User: The target is a bacterial DUF5615 domain-containing protein.

Target sequence: MKVLLDESLPRRLKDALEGHDVSTVRDEDWDGKKNGELLELASGRFDVFVTPDQGFEHQQNLRRIDMGVIVLIAKTNRLVDYLPLVSRLLDALASRAAWPDHPRLRLTGRCT

Starting nanobody, numbered sequentially along the chain: EVQLVESGGGLVQAGGSLRLSCVASGIISSGSLMAWYRQPPGNERDWVATILQKLAVYADSVKGRFTVSRDNAKNTLYLQMNSLEPEDTATYYCWDQRNNIWGQGTLVTVSS

Predicted structure:
């Protein structure tokens, strides 16, 4: 799948997403875009956007975009605290082809 | 069903090396998060290292001395331990997050 990572996520998370085409918001030169604007730009180009920013859960245009949004909420910003959430993300991505057209899956992480 | 069996522990002189193995019996997803923990005598179980895909993270106390790796074809998790110190003396356990299972442990004793 084509995965867009929020720039605020640890960059090494790409190494845990083998088998996917992963880009960051910065790789696309989209840093500084507002949440709604970012979603519109990414829609149709990416299959899923992954972010720690809970503000994306409340974006009203989520129903209009053709892209999943997954929010990762770790205990800390440390990479080790994100890894359990990424493991759950990998499971969700593996099953995505069996999902109905809508709605997109939401993922709120907890420490293991 | 699924079981984890650690091996490779033993008595080693300070400065020596050991390689621990953790063999899974049953179905373990290749994308599952796995980890090594250790329990020093009379102490609580401490985190050592975690691996997910190509991404490995380590406790500060073992960085640069220990390397975690995984051979998915053999359903085996490894811990290469170099420059061992008496403080590394512990029972070492492997853990699989998806099934929330632990091995029975393998004892490592580092003599001065």
């Amino acid at each position: 799948m084509k995965v867009l990572l929020d720039e605020s996520l640890p960059r090494r998370l790409k190494d845990a997403l083998e088998g996917h085409d992963v880009s960051t918001v910065r790789d696309e030169d989209w840093d500084g875009k507002k949440n709604g604007e970012l979603l519109e730009l990414a829609s149709g180009r990416f299959d899923v956007f992954v972010t720690p920013d809970q503000g994306f859960e409340h974006q009203q245009n989520l129903r209009r975009i053709d892209m999943g949004v997954i929010v990762l909420i770790a205990k800390t910003n440390r990479l080790v605290d994100y890894l359990p959430l990424v493991s759950r993300l990998l499971d969700a991505l593996a099953s995505r082809a069996a999902w109905p057209d809508h709605p997109r899956l939401r993922l709120t992480g907890r420490c293991t | 069903e699924v079981q984890l069996v650690e091996s490779g522990g033993g008595l080693v002189q300070a400065g020596g090396s050991l390689r621990l193995s953790c063999v899974a019996s049953g179905i373990i997803s290749s994308g599952s998060l796995m980890a090594w923990y250790r329990q020093p005598p009379g102490n609580e179980r401490d985190w050592v290292a975690t691996i997910l895909q190509k991404l490995a993270v380590y406790a500060d106390s073992v960085k640069g001395r220990f390397t975690v790796s995984r051979d998915n074809a053999k359903n085996t998790l490894y811990l290469q331990m170099n420059s061992l110190e008496p403080e590394d003396t512990a029972t070492y356990y492997c853990w699989d997050q998806r099934n929330n299972i632990w091995g029975q442990g393998t004892l490592v004793t580092v003599s001065s």

All structures and binding outcomes here are computed predictions, untested by experiment.

The first step is A56I in the binder's CDR2, where alanine only grazes the target's Arg12. What happens?

Expert: Predicted affinity is essentially unchanged, so the starting design stays. Ile56 makes a backbone hydrogen bond to the target's Arg12, while other contacts come and go. A backbone bond needs no particular side chain, which may be why the extra bulk adds little.

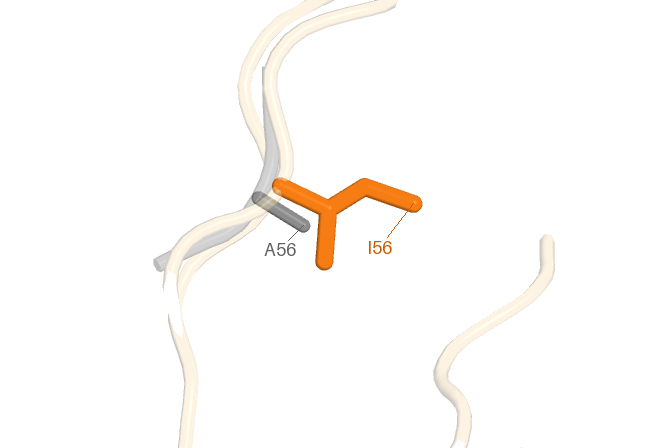
Close-up of A56I, with the old side chain gray and the new one orange; target residues, blue in these views, are too distant to appear here. Throughout, dashed lines are the polar contacts of just the one model drawn; a bond that most other predictions lack is treated as absent in the text.

User: Now A56I comes with G31S in CDR1 and R98T in CDR3. Gly31 brushes the target's Ser87 and Leu90, and Arg98 forms a salt bridge with its Asp91.

Expert: The predicted effect is positive, and all three swaps enter the best design so far. Ser31 hydrogen-bonds to the target's Ser87 and Asp91 and rests against Leu90, while Thr98 gives up the salt bridge. The small polar serine plausibly suits this partly polar patch, but its contribution isn't isolated.

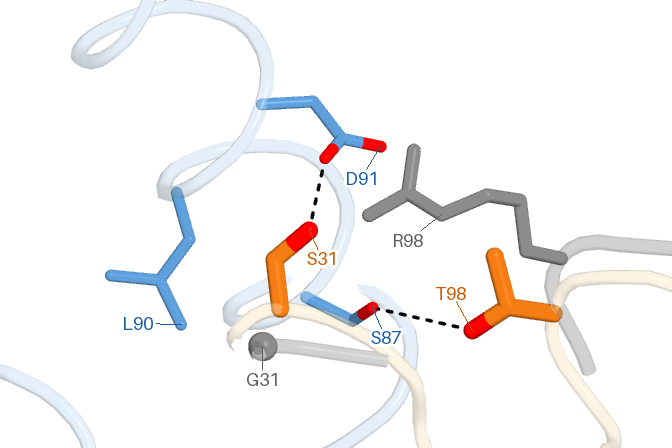
G31S and R98T beside the target's Ser87, Leu90 and Asp91.

User: What about L52T? Leu52, in CDR2, lies against the target's Ala16, Leu83, Val86, Ser87 and Leu90.

Expert: It ranks lower and is dropped. No reliable binding pose emerges. That patch is mostly hydrophobic, so threonine's hydroxyl may be buried without a partner.

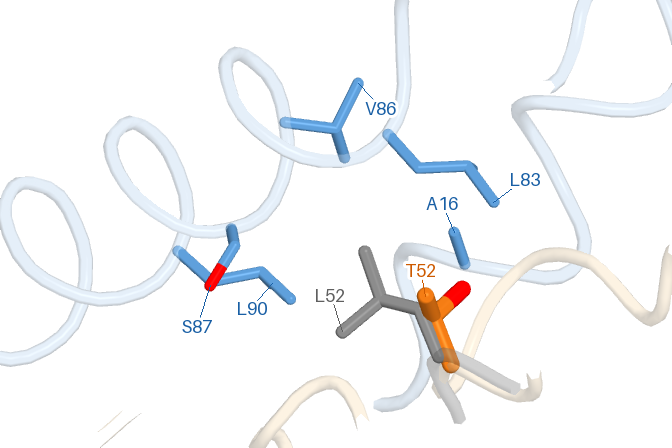
L52T laid onto the earlier pose, with the target's Ala16, Leu83, Val86, Ser87 and Leu90.

User: The next step combines S29R, L52N and Q53M. Ser29, in CDR1, skims the target's Asp91, Leu52 covers the hydrophobic patch, and Gln53 contacts the target's Ala16, Glu18 and Leu90.

Expert: Predicted binding is weaker, so none is kept. The binder shifts, with Asn52 hydrogen-bonding to the target's Glu18 and Asp15 backbone. Arg29 and Met53 find no stable partner, and the binder's Ser31 loses its contacts. Contacts gained elsewhere apparently fail to make up for those lost.

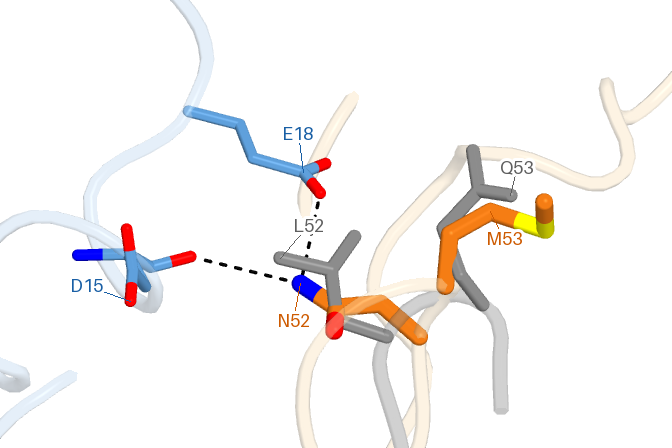
L52N and Q53M near the target's Asp15 and Glu18, with the old binder laid onto the new pose.

User: And S32L with V57Q? Ser32, in CDR1, hardly reaches the target's Ser87, and Val57, in CDR2, sits against its Leu79.

Expert: Predicted affinity falls sharply, and both are discarded. The pose becomes uncertain. Glutamine may be too polar beside the target's leucine, or Leu32 may crowd the interface.

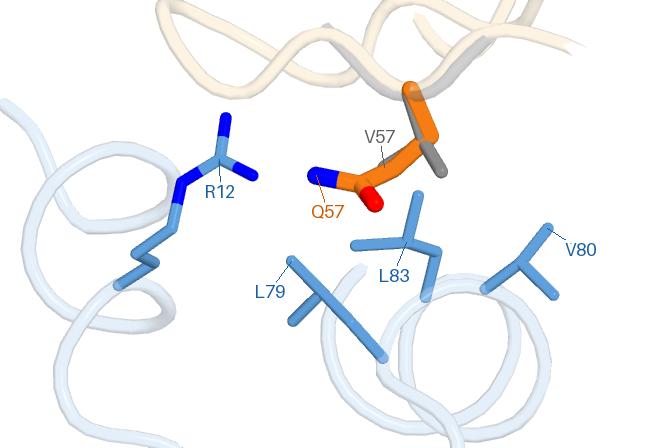
V57Q laid onto the earlier pose, with the target's Arg12, Leu79, Val80 and Leu83.

User: Suppose the only swap is Q53Y, replacing the glutamine that meets the target's Ala16, Glu18 and Leu90.

Expert: That is expected to reduce affinity, so glutamine stays. The binder has no dependable placement. A rigid aromatic ring may fit poorly where the target's helix runs into a loop.

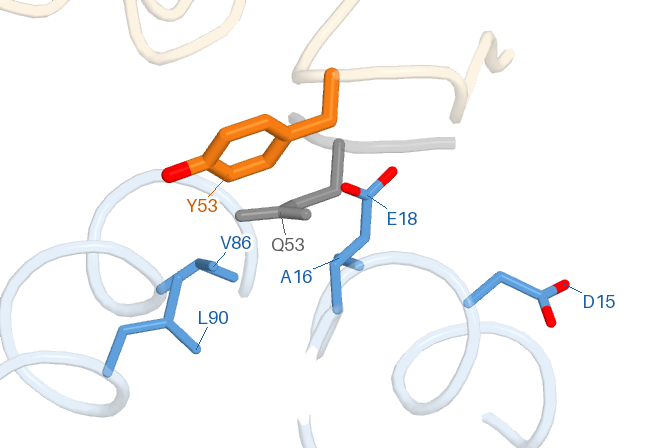
Q53Y among the target's Asp15, Ala16, Glu18, Val86 and Leu90.

User: How do S31L and L55K fare? Ser31 bonds to the target's Ser87 and Asp91. Leu55, in CDR2, nestles among its Arg12, Leu13, Asp15, Ala16, Leu79 and Leu83.

Expert: The pair ranks far lower and is set aside, with no convincing pose. Lysine would bring a positive charge into a largely nonpolar site beside the target's Arg12, and Leu31 lacks serine's hydroxyl. Either could contribute.

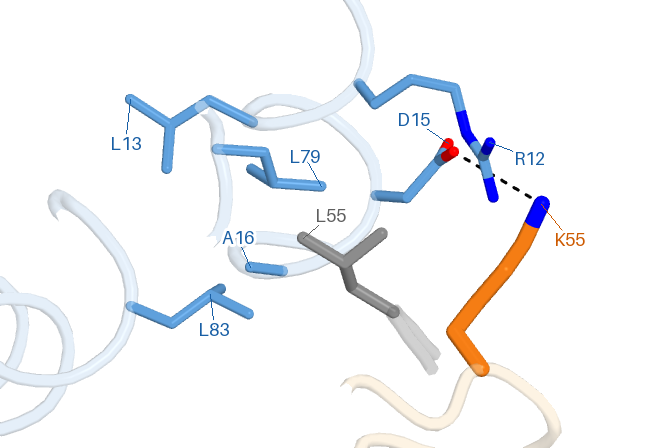
L55K with the target's Arg12, Leu13, Asp15, Ala16, Leu79 and Leu83.

User: Next come S29Y and Q53W. Ser29 is just within reach of the target's Asp91, and Gln53 lies against its Ala16, Glu18 and Leu90.

Expert: The predicted effect is strongly negative, and neither carries forward. The complex has no well-defined arrangement. Trouble from tryptophan's bulk would fit the Q53Y result, though Tyr29 may share the blame.

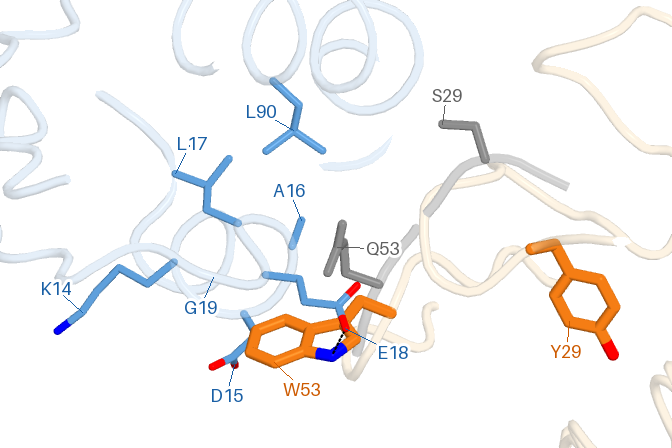
Q53W and S29Y, with target residues including Asp15, Ala16, Glu18 and Leu90.

User: What of S32R, L33Y and L55S? Ser32 grazes the target's Ser87, Leu33 in CDR1 contacts its Leu83 and Pro84, and Leu55 occupies the site between its Ala16 and Leu79.

Expert: Predicted affinity falls, leaving the best design so far in place. The binder docks differently: Tyr33 meets the target's Glu18, Arg32 barely reaches it, and Ser55 hydrogen-bonds to the target's Arg12. Losing both leucines probably removes packing that held the earlier pose.

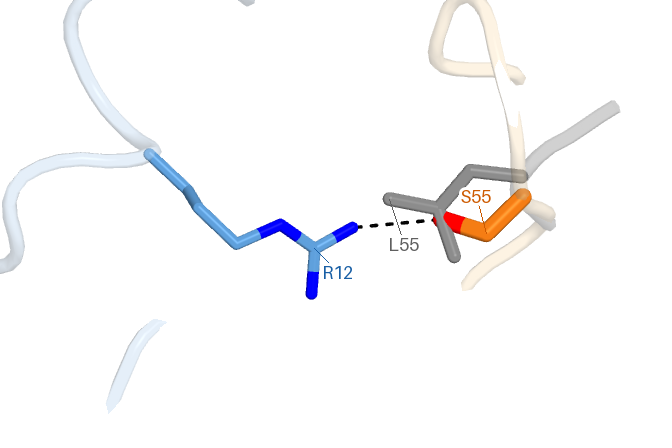
L55S beside the target's Arg12, with the old binder laid onto the new pose.

User: Another step joins S31R, L52Q and K54L. Ser31 bonds to the target's Ser87 and Asp91, and Leu52 covers the patch around its Val86. Lys54, in CDR2, pairs backbones with the target's Asp15 and also contacts its Glu18.

Expert: Predicted binding is much weaker, and all three are rejected. No pose can be trusted. The swaps put a polar group on a hydrophobic patch, remove a positive charge near two acidic residues and enlarge position 31, so the cause can't be singled out.

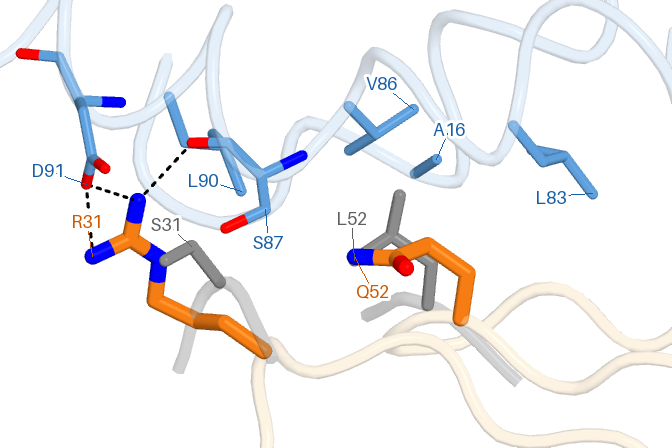
L52Q and S31R with the target's Ala16, Leu83, Val86, Ser87, Leu90 and Asp91.

User: What does L33H do alone? The leucine rests on the target's Leu83 and Pro84.

Expert: The design ranks lower, so Leu33 remains. His33 hydrogen-bonds to the target's Ser87, but the binder's Ser31 loses its hold on the target's Ser87, Leu90 and Asp91. The polar ring may disturb the local fit more than its new bond repays.

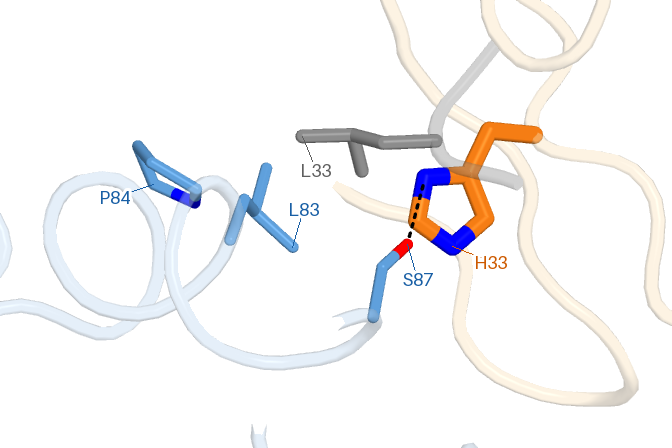
L33H next to the target's Leu83, Pro84 and Ser87.

User: And L52V, at the leucine spanning the target's Ala16, Leu83, Val86, Ser87 and Leu90?

Expert: Predicted affinity rises, and Val52 joins the best design so far. It packs only against the target's Val86. The binder's Gln53 gains a hydrogen bond to the target's Glu18 backbone, though Ser31 loses its hydrogen bonds. A smaller side chain may let CDR2 settle better. Threonine has nearly valine's shape yet ranks below leucine, suggesting that this position needs to stay nonpolar.

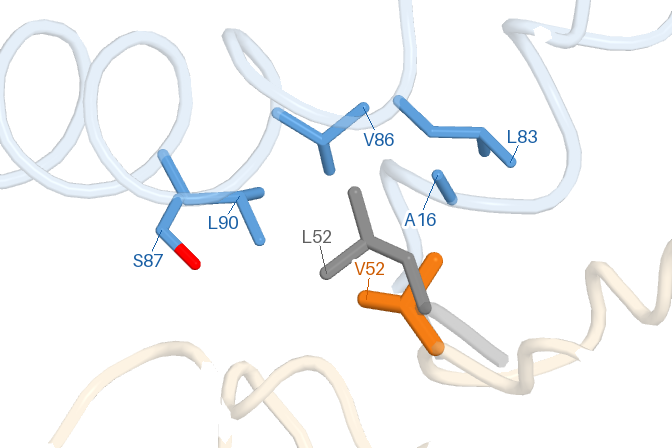
L52V with the target's Ala16, Leu83, Val86, Ser87 and Leu90.

User: From there, what about V52W and K54H? Val52 touches the target's Val86, and Lys54 lies along its Asp15 and Glu18.

Expert: These are expected to reduce affinity greatly and aren't adopted. The binder finds no clear pose. Tryptophan may overfill a space that suits valine, and histidine gives up most of lysine's charge.

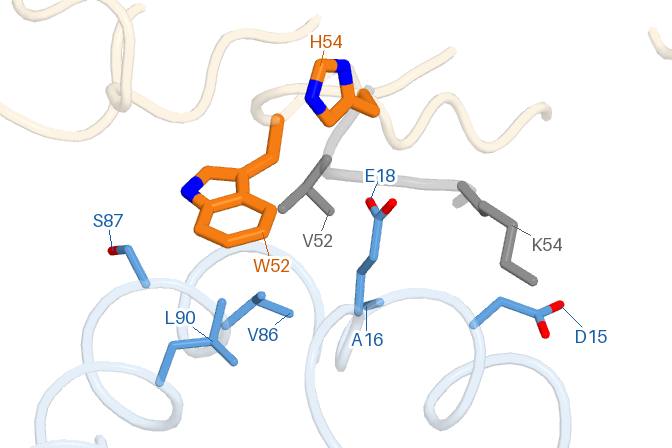
V52W and K54H with the target's Asp15, Ala16, Glu18, Val86, Ser87 and Leu90.

User: Now S29T and Q53N. Ser29 has no lasting target contact, while Gln53 touches the target's Ala16 and Glu18 and bonds to the latter's backbone.

Expert: Predicted binding is stronger, and both pass into the best design so far. Asn53 still touches both target residues but hydrogen-bonds to the Ala16 backbone instead. Thr29 makes no steady contact, so the shorter amide is the likelier cause, although it isn't tried alone.

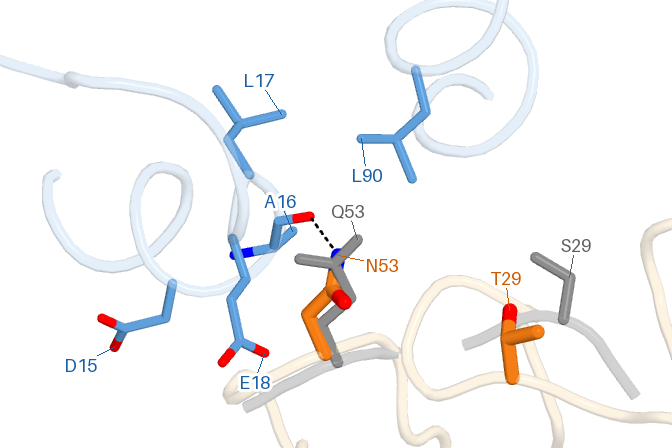
Q53N and S29T, with the target's Asp15, Ala16, Leu17, Glu18 and Leu90.

User: What follows from N53F with K54L? Asn53 bonds to the target's Ala16 backbone, and Lys54 contacts its Asp15 and Glu18.

Expert: The variant ranks much lower and is abandoned. Phe53 keeps the packing but loses the hydrogen bond. Leu54 keeps the backbone pairing with the target's Asp15 but no longer reaches its Glu18. Two hydrophobic side chains seem a poor match for this acidic edge.

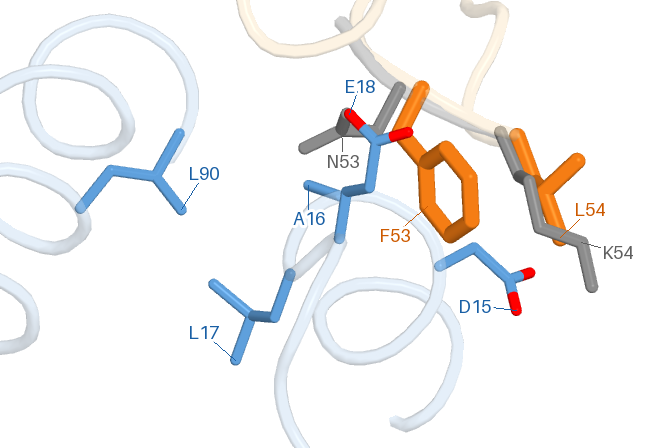
N53F and K54L against the target's Asp15, Ala16, Leu17, Glu18 and Leu90.

User: How about L55F alone? Leu55 fits among the target's Arg12, Asp15, Ala16 and Leu79, and its backbone bonds to that of Asp15.

Expert: Predicted affinity drops steeply, so leucine stays. No credible pose remains. Phenylalanine is also hydrophobic, which suggests that the site demands a particular size and shape as well.

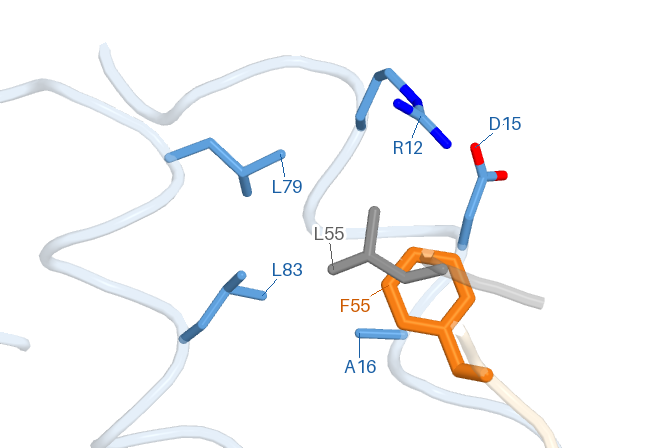
L55F with the target's Arg12, Asp15, Ala16, Leu79 and Leu83.

User: Then there are S30D, L33T and K54R. Ser30, in CDR1, brushes the target's Glu18, Leu33 now contacts its Val86, and Lys54 lies along its Asp15 and Glu18.

Expert: The predicted effect is about neutral, and the best design so far is unchanged. Arg54 keeps lysine's contacts and adds a salt bridge to the target's Asp15. However, Asp30 brings a like charge near the target's Glu18, Thr33 makes only glancing contact, and the binder's Leu55 loses its backbone bond. Gains and losses may cancel.

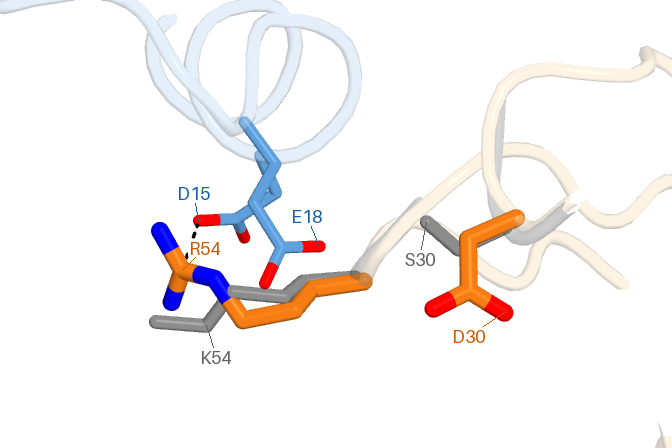
K54R and S30D near the target's Asp15 and Glu18.

User: What about T98R and N99R in CDR3? Thr98 now hydrogen-bonds to the target's Ser87, and Asn99 has no consistent partner.

Expert: The pair is expected to enhance affinity and becomes part of the best design so far. Arg98, the starting residue, restores the salt bridge with the target's Asp91, and the binder's Gln97 picks up a bond to the target's Ser87. Arg99 has no steady contact, so the salt bridge is the more plausible explanation, though the swaps aren't separated.

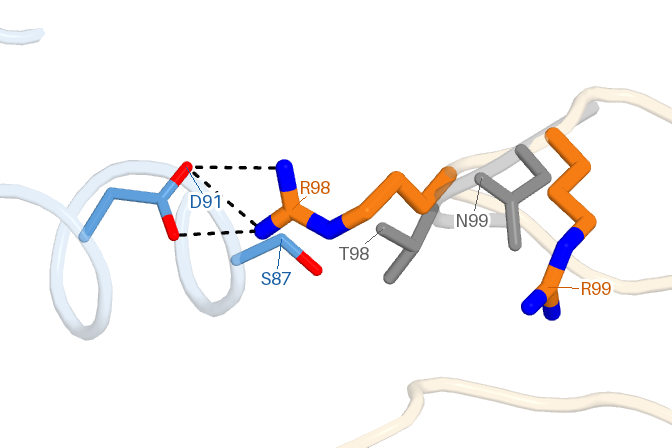
T98R and N99R with the target's Ser87 and Asp91.

User: And K54W with L55F? Both old residues pair with the target's Asp15 backbone; Lys54 also touches its Glu18, and Leu55 its Arg12, Ala16 and Leu79.

Expert: Predicted binding is far weaker, and neither is retained. The pose is again unresolved. L55F alone already carries a large predicted penalty, so tryptophan's share is unknown.

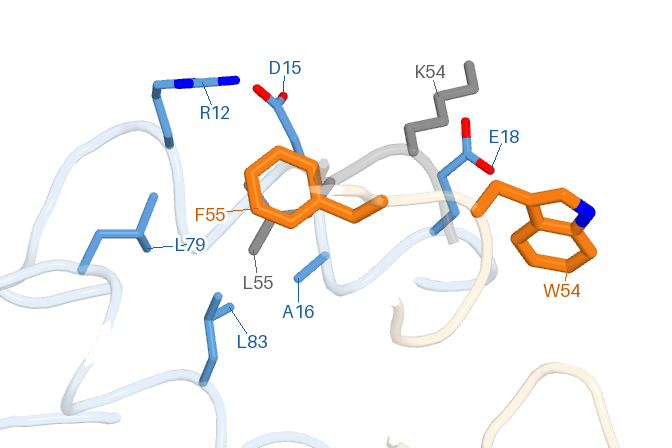
L55F and K54W with the target's Arg12, Asp15, Ala16, Glu18, Leu79 and Leu83.

User: Which design comes out best overall?

Expert: The one carrying S29T, G31S, L52V, Q53N, A56I and N99R, with Arg98 restored. It ranks far higher than the start, and its interface is predicted with confidence.

Final sequence: EVQLVESGGGLVQAGGSLRLSCVASGIITSSSLMAWYRQPPGNERDWVATIVNKLIVYADSVKGRFTVSRDNAKNTLYLQMNSLEPEDTATYYCWDQRRNIWGQGTLVTVSS

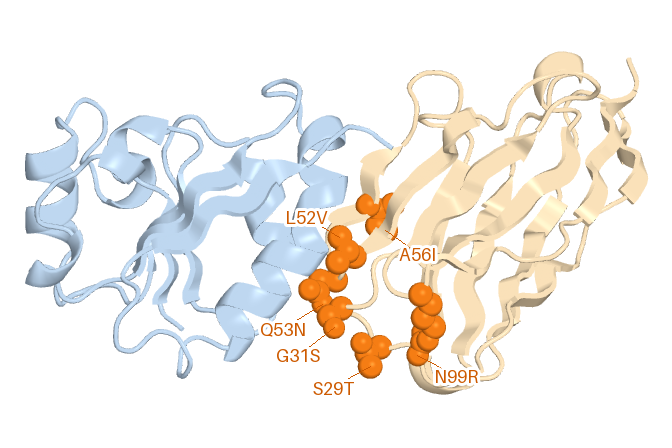
The whole final complex, with the target pale blue, the binder pale orange and side chains that differ from the start as orange spheres.

User: So what does this target want from a binder?

Expert: The predictions favor an interface carried mainly by CDR2, with compact nonpolar side chains against the target's helices: Val52 on Val86, Leu55 among Arg12, Ala16 and Leu79, and Val57 on Leu79 and Leu83. The binder's Thr50 and framework Trp47 add packing on the target's Leu83 and Val80, respectively.

Around that core they favor polar partners. The binder's short Asn53 bonds to the target's Ala16 backbone, and a positive side chain at binder position 54 lies along the target's Asp15 and Glu18. The backbones of binder positions 54 to 56 bond to the target's Asp15 and Arg12. In CDR3, Gln97 bonds to the target's Pro84 backbone and Ser87, while Arg98 pairs with its Asp91.

They disfavor aromatic rings at binder positions 52 to 55, polar replacements at 52, 55 and 57, histidine at 33 and loss of the charge at 54. The clearest evidence comes from the single swaps L52T, L52V, Q53Y, L33H and L55F; the rest is inferred from combinations.